# A nanobody against a DUF4352 domain-containing protein

The starting design was a 122-residue nanobody with no reliably modelled resting place on its target, a DUF4352 domain-containing protein. All structures and outcomes described here were computed, and none was tested by experiment.

Target sequence: MYAVLPLLLSTVAHADQQKVWAAGAYSFSDEEGGFRITGASGKGTHDDPLVITEELESATPVTLTIRTTKPIKAFDPSGDFANGIMYMRIVALNNSGQPWVEFEFELQETLGQPSVFGDGLSFDQRNKSPDNIVSDRYTHFDRNFEPYDKLLFKDGKVDPLKTVQFEFLMTDYTPRWTFYLVQDPRIPSS

Starting nanobody: AVQLQASGGGFVQPGGSLRLSCAASGFLIRFVDMNWFRQAPGKEREFVSEIKSIGGRTYYADSVKGRFTISRDNSKNTVYLQMNSLRAEDTATYYCAKRNTTEDDDSNYLYWGQGTQVTVSS

Folding the sequences together gives this model.
């Protein structure tokens, strides 16, 4: 039993170091690694977006885990429910040591599996001309729904130790308890 | 190029109201803290008001608190200053300015636009 106690204490200490960030009807986690969340705020409404501040430590893809903390009530406009309509602002510090020339977001309902047409989770697939997809460092974007739900920011650059901001809308017509946002900075091709 | 164009100034009697506008081009105000400053003849330029890019918090100089309201319209890329209960001491040239909100050393400064004259006299 003595040798088991040290292993249990080590496991508990490792688990206790993980931070979960709450905002609106959701919590956000960097548990998949490769980045660090430094703040979360807002209700996720149009005028009070969910603001996630974070630091990316490399140019490899990192996964934001999103969980509901309030009951699911589709399309409720109050901000008090997980309603499947999430106005987002991502504020990312480039601590990767490399310039980012593009930046792609990918939605996943199952970890490691990109969101597909028909699962309801998208970057606002019913709005053909969105005016709320913007960045302070990228001037253009490509939004795709097939085969996968992806949002690519392009025609810009984020040098090391600079920040970038993104605003966009995520919608889910069949809201789920957990889903994922993959963040994939792109470096110059050689 | 970054440009800030302040407008809406004029002559007004004490107790009156004016609304100033600041149209921005070359950047998106939604990502930047925006400010109003003023300069009276023979005085240094002084802070009037600020609206933060994140959270929308507003700040005011003590001399204008409760009388002036800063706001923004991100879709028009425009910042406003509603000035009520104007006093003779509010007479000044009013400037809008942008402030970087990041910790980047090369972005930690203010740009000033063209000013607009406000004259409050009986």
């Amino acid at each position: 039993m003595y040798a088991v106690l040290p292993l249990l204490l080590s496991t508990v200490a490792h688990a206790d170091q993980q931070k979960v960030w709450a905002a609106g009807a959701y919590s956000f986690s960097d548990e998949e690694g490769g980045f660090r969340i430094t703040g979360a705020s807002g209700k996720g409404t149009h005028d009070d977006p969910l603001v996630i501040t974070e630091e990316l430590e490399s140019a490899t893809p990192v996964t934001l885990t999103i969980r509901t903390t309030k009951p699911i009530k589709a399309f409720d406009p109050s901000g008090d429910f997980a309603n499947g309509i999430m106005y987002m602002r991502i504020v990312a510090l480039n601590n990767s040591g490399q310039p980012w020339v593009e930046f792609e977001f990918e939605l996943q309902e199952t970890l490691g599996q990109p969101s597909v047409f028909g699962d309801g989770l998208s970057f606002d697939q019913r709005n053909k001309s969105p005016d709320n997809i913007v960045s302070d460092r990228y001037t253009h974007f490509d939004r795709n729904f097939e085969p996968y739900d992806k949002l690519l920011f392009k025609d810009g650059k984020v040098d090391p130790l600079k920040t970038v901001q993104f605003e966009f809308l995520m919608t889910d017509y069949t809201p789920r308890w957990t889903f994922y946002l993959v963040q994939d900075p792109r470096i110059p091709s050689s | 190029a970054v440009q800030l164009q302040a407008s809406g100034g004029g002559f007004v009697q004490p107790g009156g109201s004016l609304r100033l506008s600041c149209a921005a081009s070359g950047f998106l105000i939604r990502f930047v803290d925006m400010n109003w400053f003023r300069q009276a003849p023979g005085k240094e330029r002084e802070f009037v008001s600020e609206i933060k890019s994140i959270g929308g918090r507003t700040y005011y100089a003590d001399s204008v608190k409760g009388r002036f309201t800063i706001s923004r319209d991100n879709s028009k890329n425009t910042v406003y200053l509603q000035m009520n209960s104007l006093r003779a001491e509010d007479t000044a040239t009013y400037y809008c300015a942008k402030r970087n909100t990041t910790e980047d050393d090369d972005s930690n400064y203010l740009y000033w636009g063209q000013g607009t004259q406000v004259t409050v006299s009986s």

Residues are numbered sequentially along each chain, without an antibody numbering scheme. Every swap was made in the binder, and each variant was built from and compared with the incumbent, the best design so far.

## 1. L28I, F31Y, S53F and D106A

Together, L28I and F31Y in CDR1, S53F in CDR2 and D106A in CDR3 decreased the binder's predicted affinity. The swaps added an aromatic ring and removed a negative charge, but neither design docked convincingly, so no contact could explain the loss.

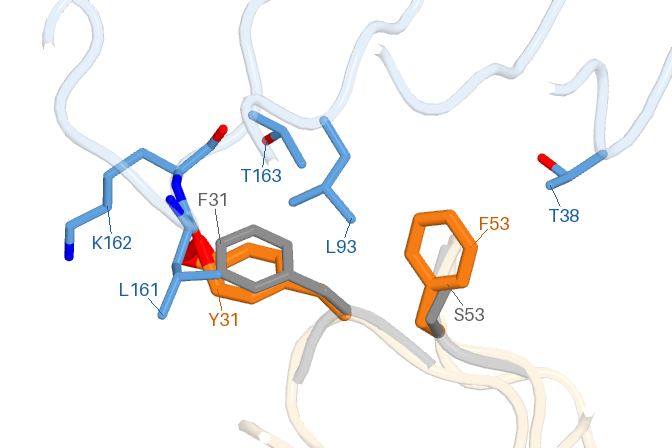
F31Y and S53F with the old binder laid onto the new pose, showing old side chains in gray, new ones in orange and target residues T38, L93 and L161–T163 in blue. Here and below, any dashes link polar atoms that lie close in one sampled model; the discussion ignores those that don't recur across predictions.

## 2. T101D

With T101D, the target was predicted to be held about equally tightly. The extra negative charge in CDR3 left the binder's placement unresolved, and the starting design stayed.

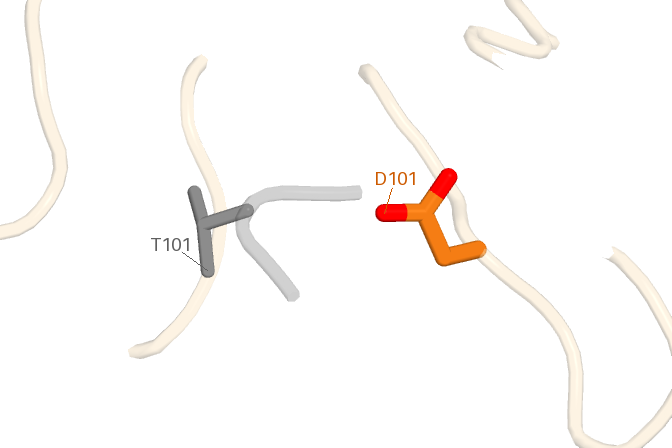
T101D with the old binder laid onto the new pose and no target residue near enough to draw.

## 3. F31I

The computed verdict on F31I was detrimental. This CDR1 position remained hydrophobic but lost its flat ring. Shape may have mattered, although there was no dependable pose in which to check, and the swap was dropped.

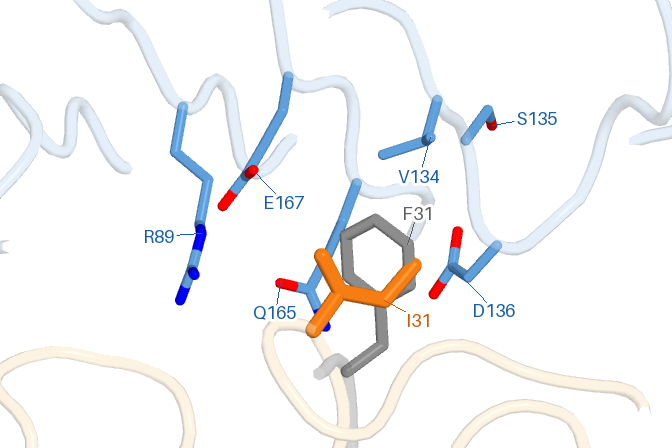
F31I beside target residues R89, V134–D136, Q165 and E167.

## 4. N100G, T102G, D105E and S107P

Within CDR3, N100G, T102G, D105E and S107P lowered the modelled affinity. Glycine loosens a backbone and proline restricts it, so the loop's preferred shape may have changed. With both placements uncertain, the contacts offered no explanation, and the incumbent stood.

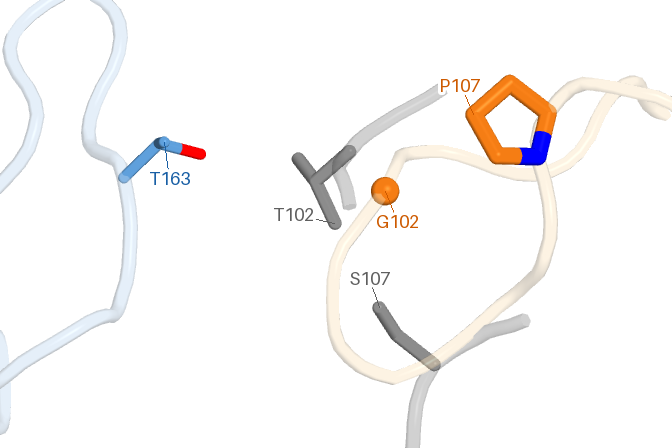
T102G and S107P with target residue T163.

## 5. R30D, S53E and D104Y

Had R30D, S53E and D104Y been adopted, the expected hold on the target would have been weaker. The swaps, one in each CDR, made the binder more negative overall. No credible pose emerged, and no single swap could be blamed.

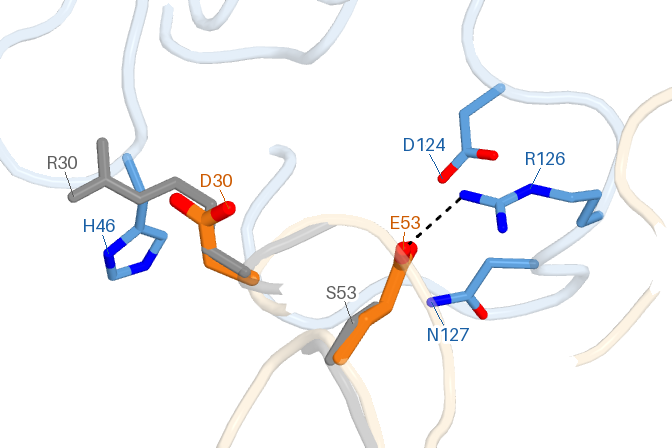
R30D and S53E with target residues H46, D124, R126 and N127, the old binder laid onto the new pose.

## 6. R30K

R30K was predicted to be beneficial, and the variant became the incumbent. The binder now settled into a definite position. In CDR1, K30 lay against target E167 and formed a salt bridge with it, while its backbone hydrogen-bonded to target R89. Both partners belong to strands.

Lysine suits an acidic neighbor, but arginine is also positive, so charge alone did not explain the gain.

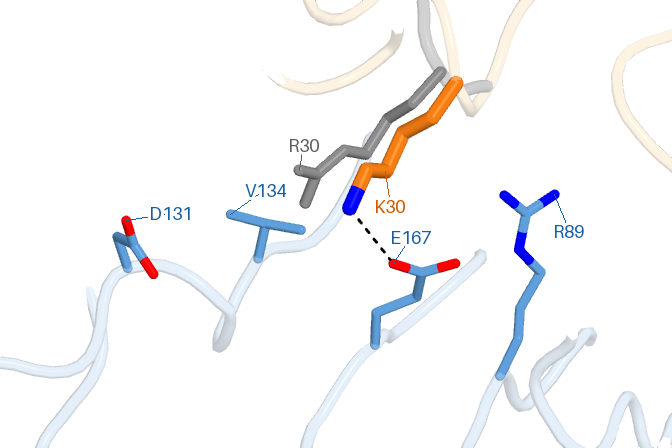
R30K with target residues R89, D131, V134 and E167.

## 7. E103S

The E103S swap left predicted affinity essentially unaltered and was not kept. In CDR3, E103 had only grazed target K162, and serine merely brushed target L161 and T163. There was apparently little to lose or gain.

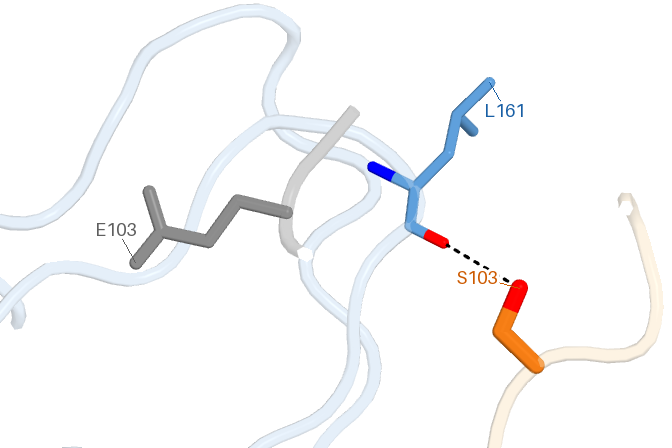
E103S near target L161, with the old binder laid onto the new pose.

## 8. T101D

With T101D, now in the K30 background, the modelled grip was about as tight as before. T101 had no lasting contact with the target, whereas aspartate just reached target R137 and K162. The charges were complementary, but the approach was probably too glancing to count. The incumbent remained.

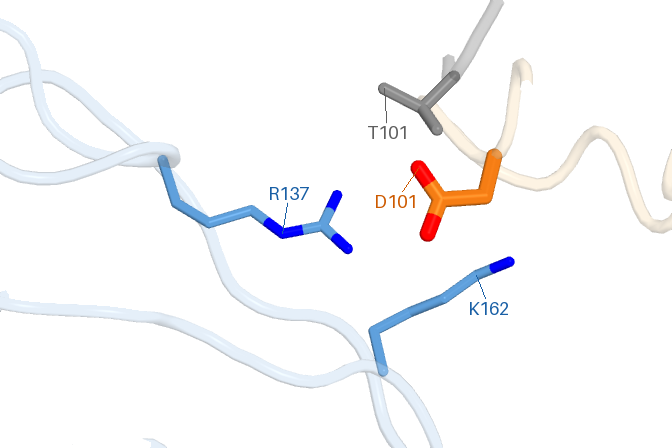
T101D with target residues R137 and K162.

## 9. K30R, I54T, T102D and E103Y

The combination of K30R, I54T, T102D and E103Y was computed to be roughly neutral and was set aside. R30 preserved lysine's interactions with target R89 and E167 and also leaned on target V134. Binder position 54 moved from target V51 to P49 and R89. D102 formed a salt bridge with target R137, where threonine had lacked a regular partner, and Y103 skimmed target K162 as glutamate had.

The pose shifted, adding hydrogen bonds from binder S53 to target R89 and between the backbones of binder G55 and target D47. New contacts thus did not guarantee a better prediction. Arginine could evidently serve at position 30, at least in this company.

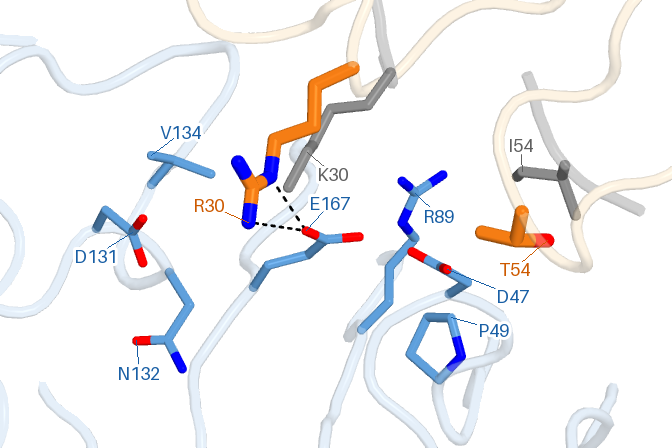
K30R and I54T among target residues including D47, P49, R89, V134 and E167.

## 10. F31Y

F31Y sharply decreased the binder's predicted affinity and was discarded. F31 had nestled between the target's V134–D136 loop and strand residues R89, Q165 and E167, with a backbone hydrogen bond to Q165. With tyrosine, the binder lost its defined pose. The only addition was a hydroxyl, which suggests that the site lacked either room or a hydrogen-bond partner for it.

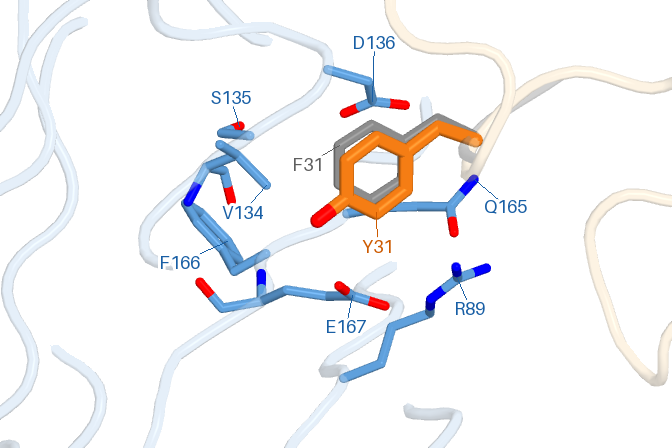
F31Y laid onto the earlier design's pose, with target residues R89, V134–D136 and Q165–E167.

## 11. K30Y, F31L, S53W and D105H

With K30Y, F31L, S53W and D105H, the target was expected to be held far more weakly, and the incumbent stayed. No reliable pose survived. The swaps removed the charge paired with target E167 and the ring beside it, and put a bulky group on position 53, whose backbone had bonded to target R89. D105 had only grazed target K162. The CDR1 losses were plausible causes, but this variant could not separate them from the rest.

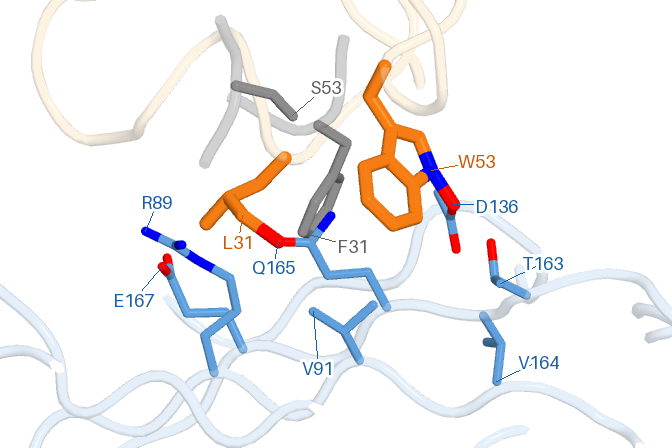
F31L and S53W with target residues R89, V91, D136, T163–Q165 and E167.

## 12. T101D, T102L, E103S and Y109P

The predicted verdict on T101D, T102L, E103S and Y109P was beneficial, and all four CDR3 swaps were carried forward. Neither threonine had engaged the target consistently. Now D101 formed a salt bridge with target R137, rested against K162 and hydrogen-bonded to T163, while binder L102 lay against target Q165. S103 lightly brushed target L161–T163, and position 109 still had no lasting contact. In CDR2, S53 gained a hydrogen bond to target R89.

T101D and E103S had each made little difference alone. The combined swaps may have positioned the loop so that aspartate could use the target's basic patch, but the credit belonged to the set.

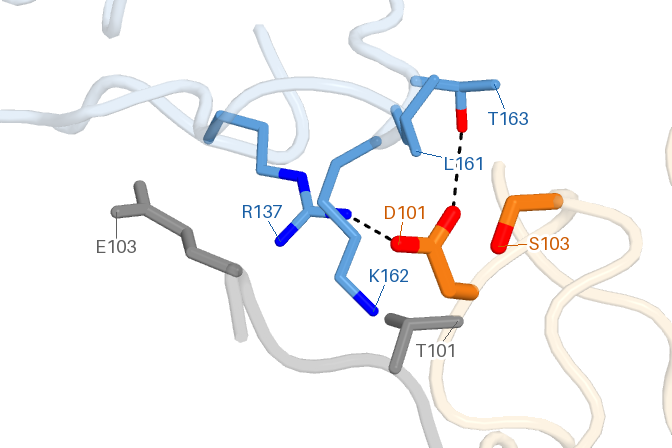
E103S and T101D with target residues R137 and L161–T163, the old binder laid onto the new pose.

## 13. K30D

Within CDR1, K30D greatly reduced the modelled affinity and was rejected. Lysine had paired with target E167, and with aspartate the binder no longer found a clear position. Placing one carboxylate near another probably turned attraction into repulsion.

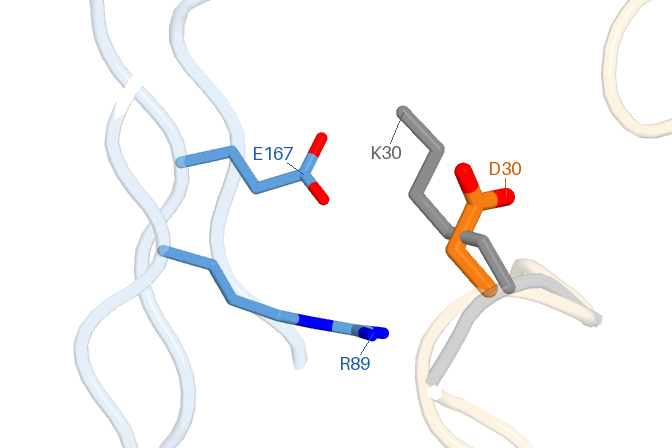
K30D laid onto the earlier design's pose, with target residues R89 and E167.

## 14. K30Y

Had K30Y been adopted, the predicted hold would have been far weaker. Tyrosine could not replace the salt bridge to target E167, and the pose again became uncertain. Avoiding a negative charge was apparently insufficient, which suggests that the positive charge itself mattered. K30 stayed.

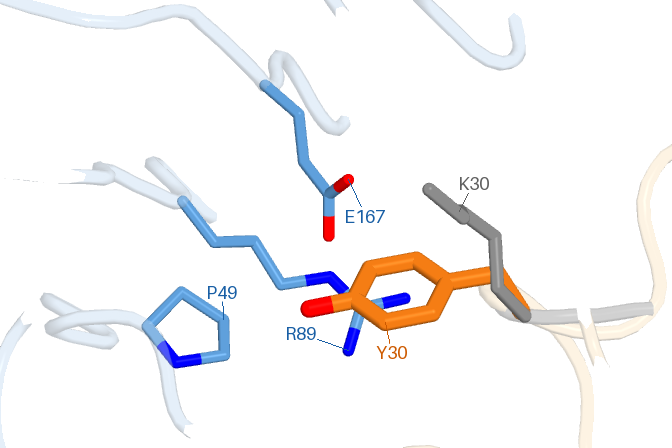
K30Y laid onto the earlier design's pose, with target residues P49, R89 and E167.

## 15. V32A, N100G and S107P

V32A in CDR1, with N100G and S107P in CDR3, was computed to be beneficial, and the variant became the incumbent. None of these positions touched the target steadily before or after, so contacts did not explain the gain. An effect on loop shape was possible. N100G and S107P had also appeared in the unfavorable variant 4, but with different companions and in a different background.

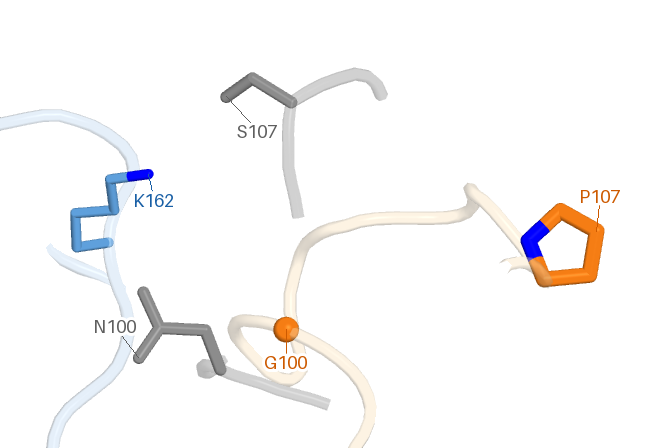
N100G and S107P with target residue K162.

## The resulting design

Variant 15 was the best overall, carrying R30K, V32A, N100G, T101D, T102L, E103S, S107P and Y109P. Its predicted binding was far better than that of the starting design, although confidence in the interface was only moderate.

Final nanobody: AVQLQASGGGFVQPGGSLRLSCAASGFLIKFADMNWFRQAPGKEREFVSEIKSIGGRTYYADSVKGRFTISRDNSKNTVYLQMNSLRAEDTATYYCAKRGDLSDDDPNPLYWGQGTQVTVSS

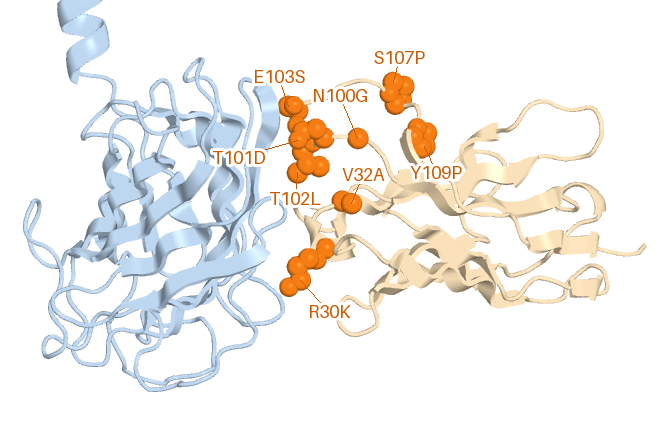
The whole final complex, with the target in pale blue, the binder in pale orange and side chains that differ from the start as orange spheres.

## What the predictions favor

In CDR1, the predictions favor a positive side chain at binder position 30, facing target E167. Lysine had the best support, while arginine was tolerated in one combination. Beside it, they favor phenylalanine at 31, fitted between the target's strands and its V134–D136 loop. Binder L28 and I54 added hydrophobic contacts with target V134 and V91, respectively, and the small, polar S53 hydrogen-bonded to target R89, though none of these three was tested alone.

In CDR3, they favor a combination: aspartate at 101 for target R137 and T163, leucine at 102 against target T163 and Q165, and serine at 103, which in the final model hydrogen-bonded to the backbone of target L161. Residues without direct contacts also appeared to matter, perhaps by shaping the loops.

The clearest things to avoid are aspartate or tyrosine at binder position 30 and replacement of F31, where isoleucine weakened predicted binding and even one added hydroxyl was enough to lose the modelled pose.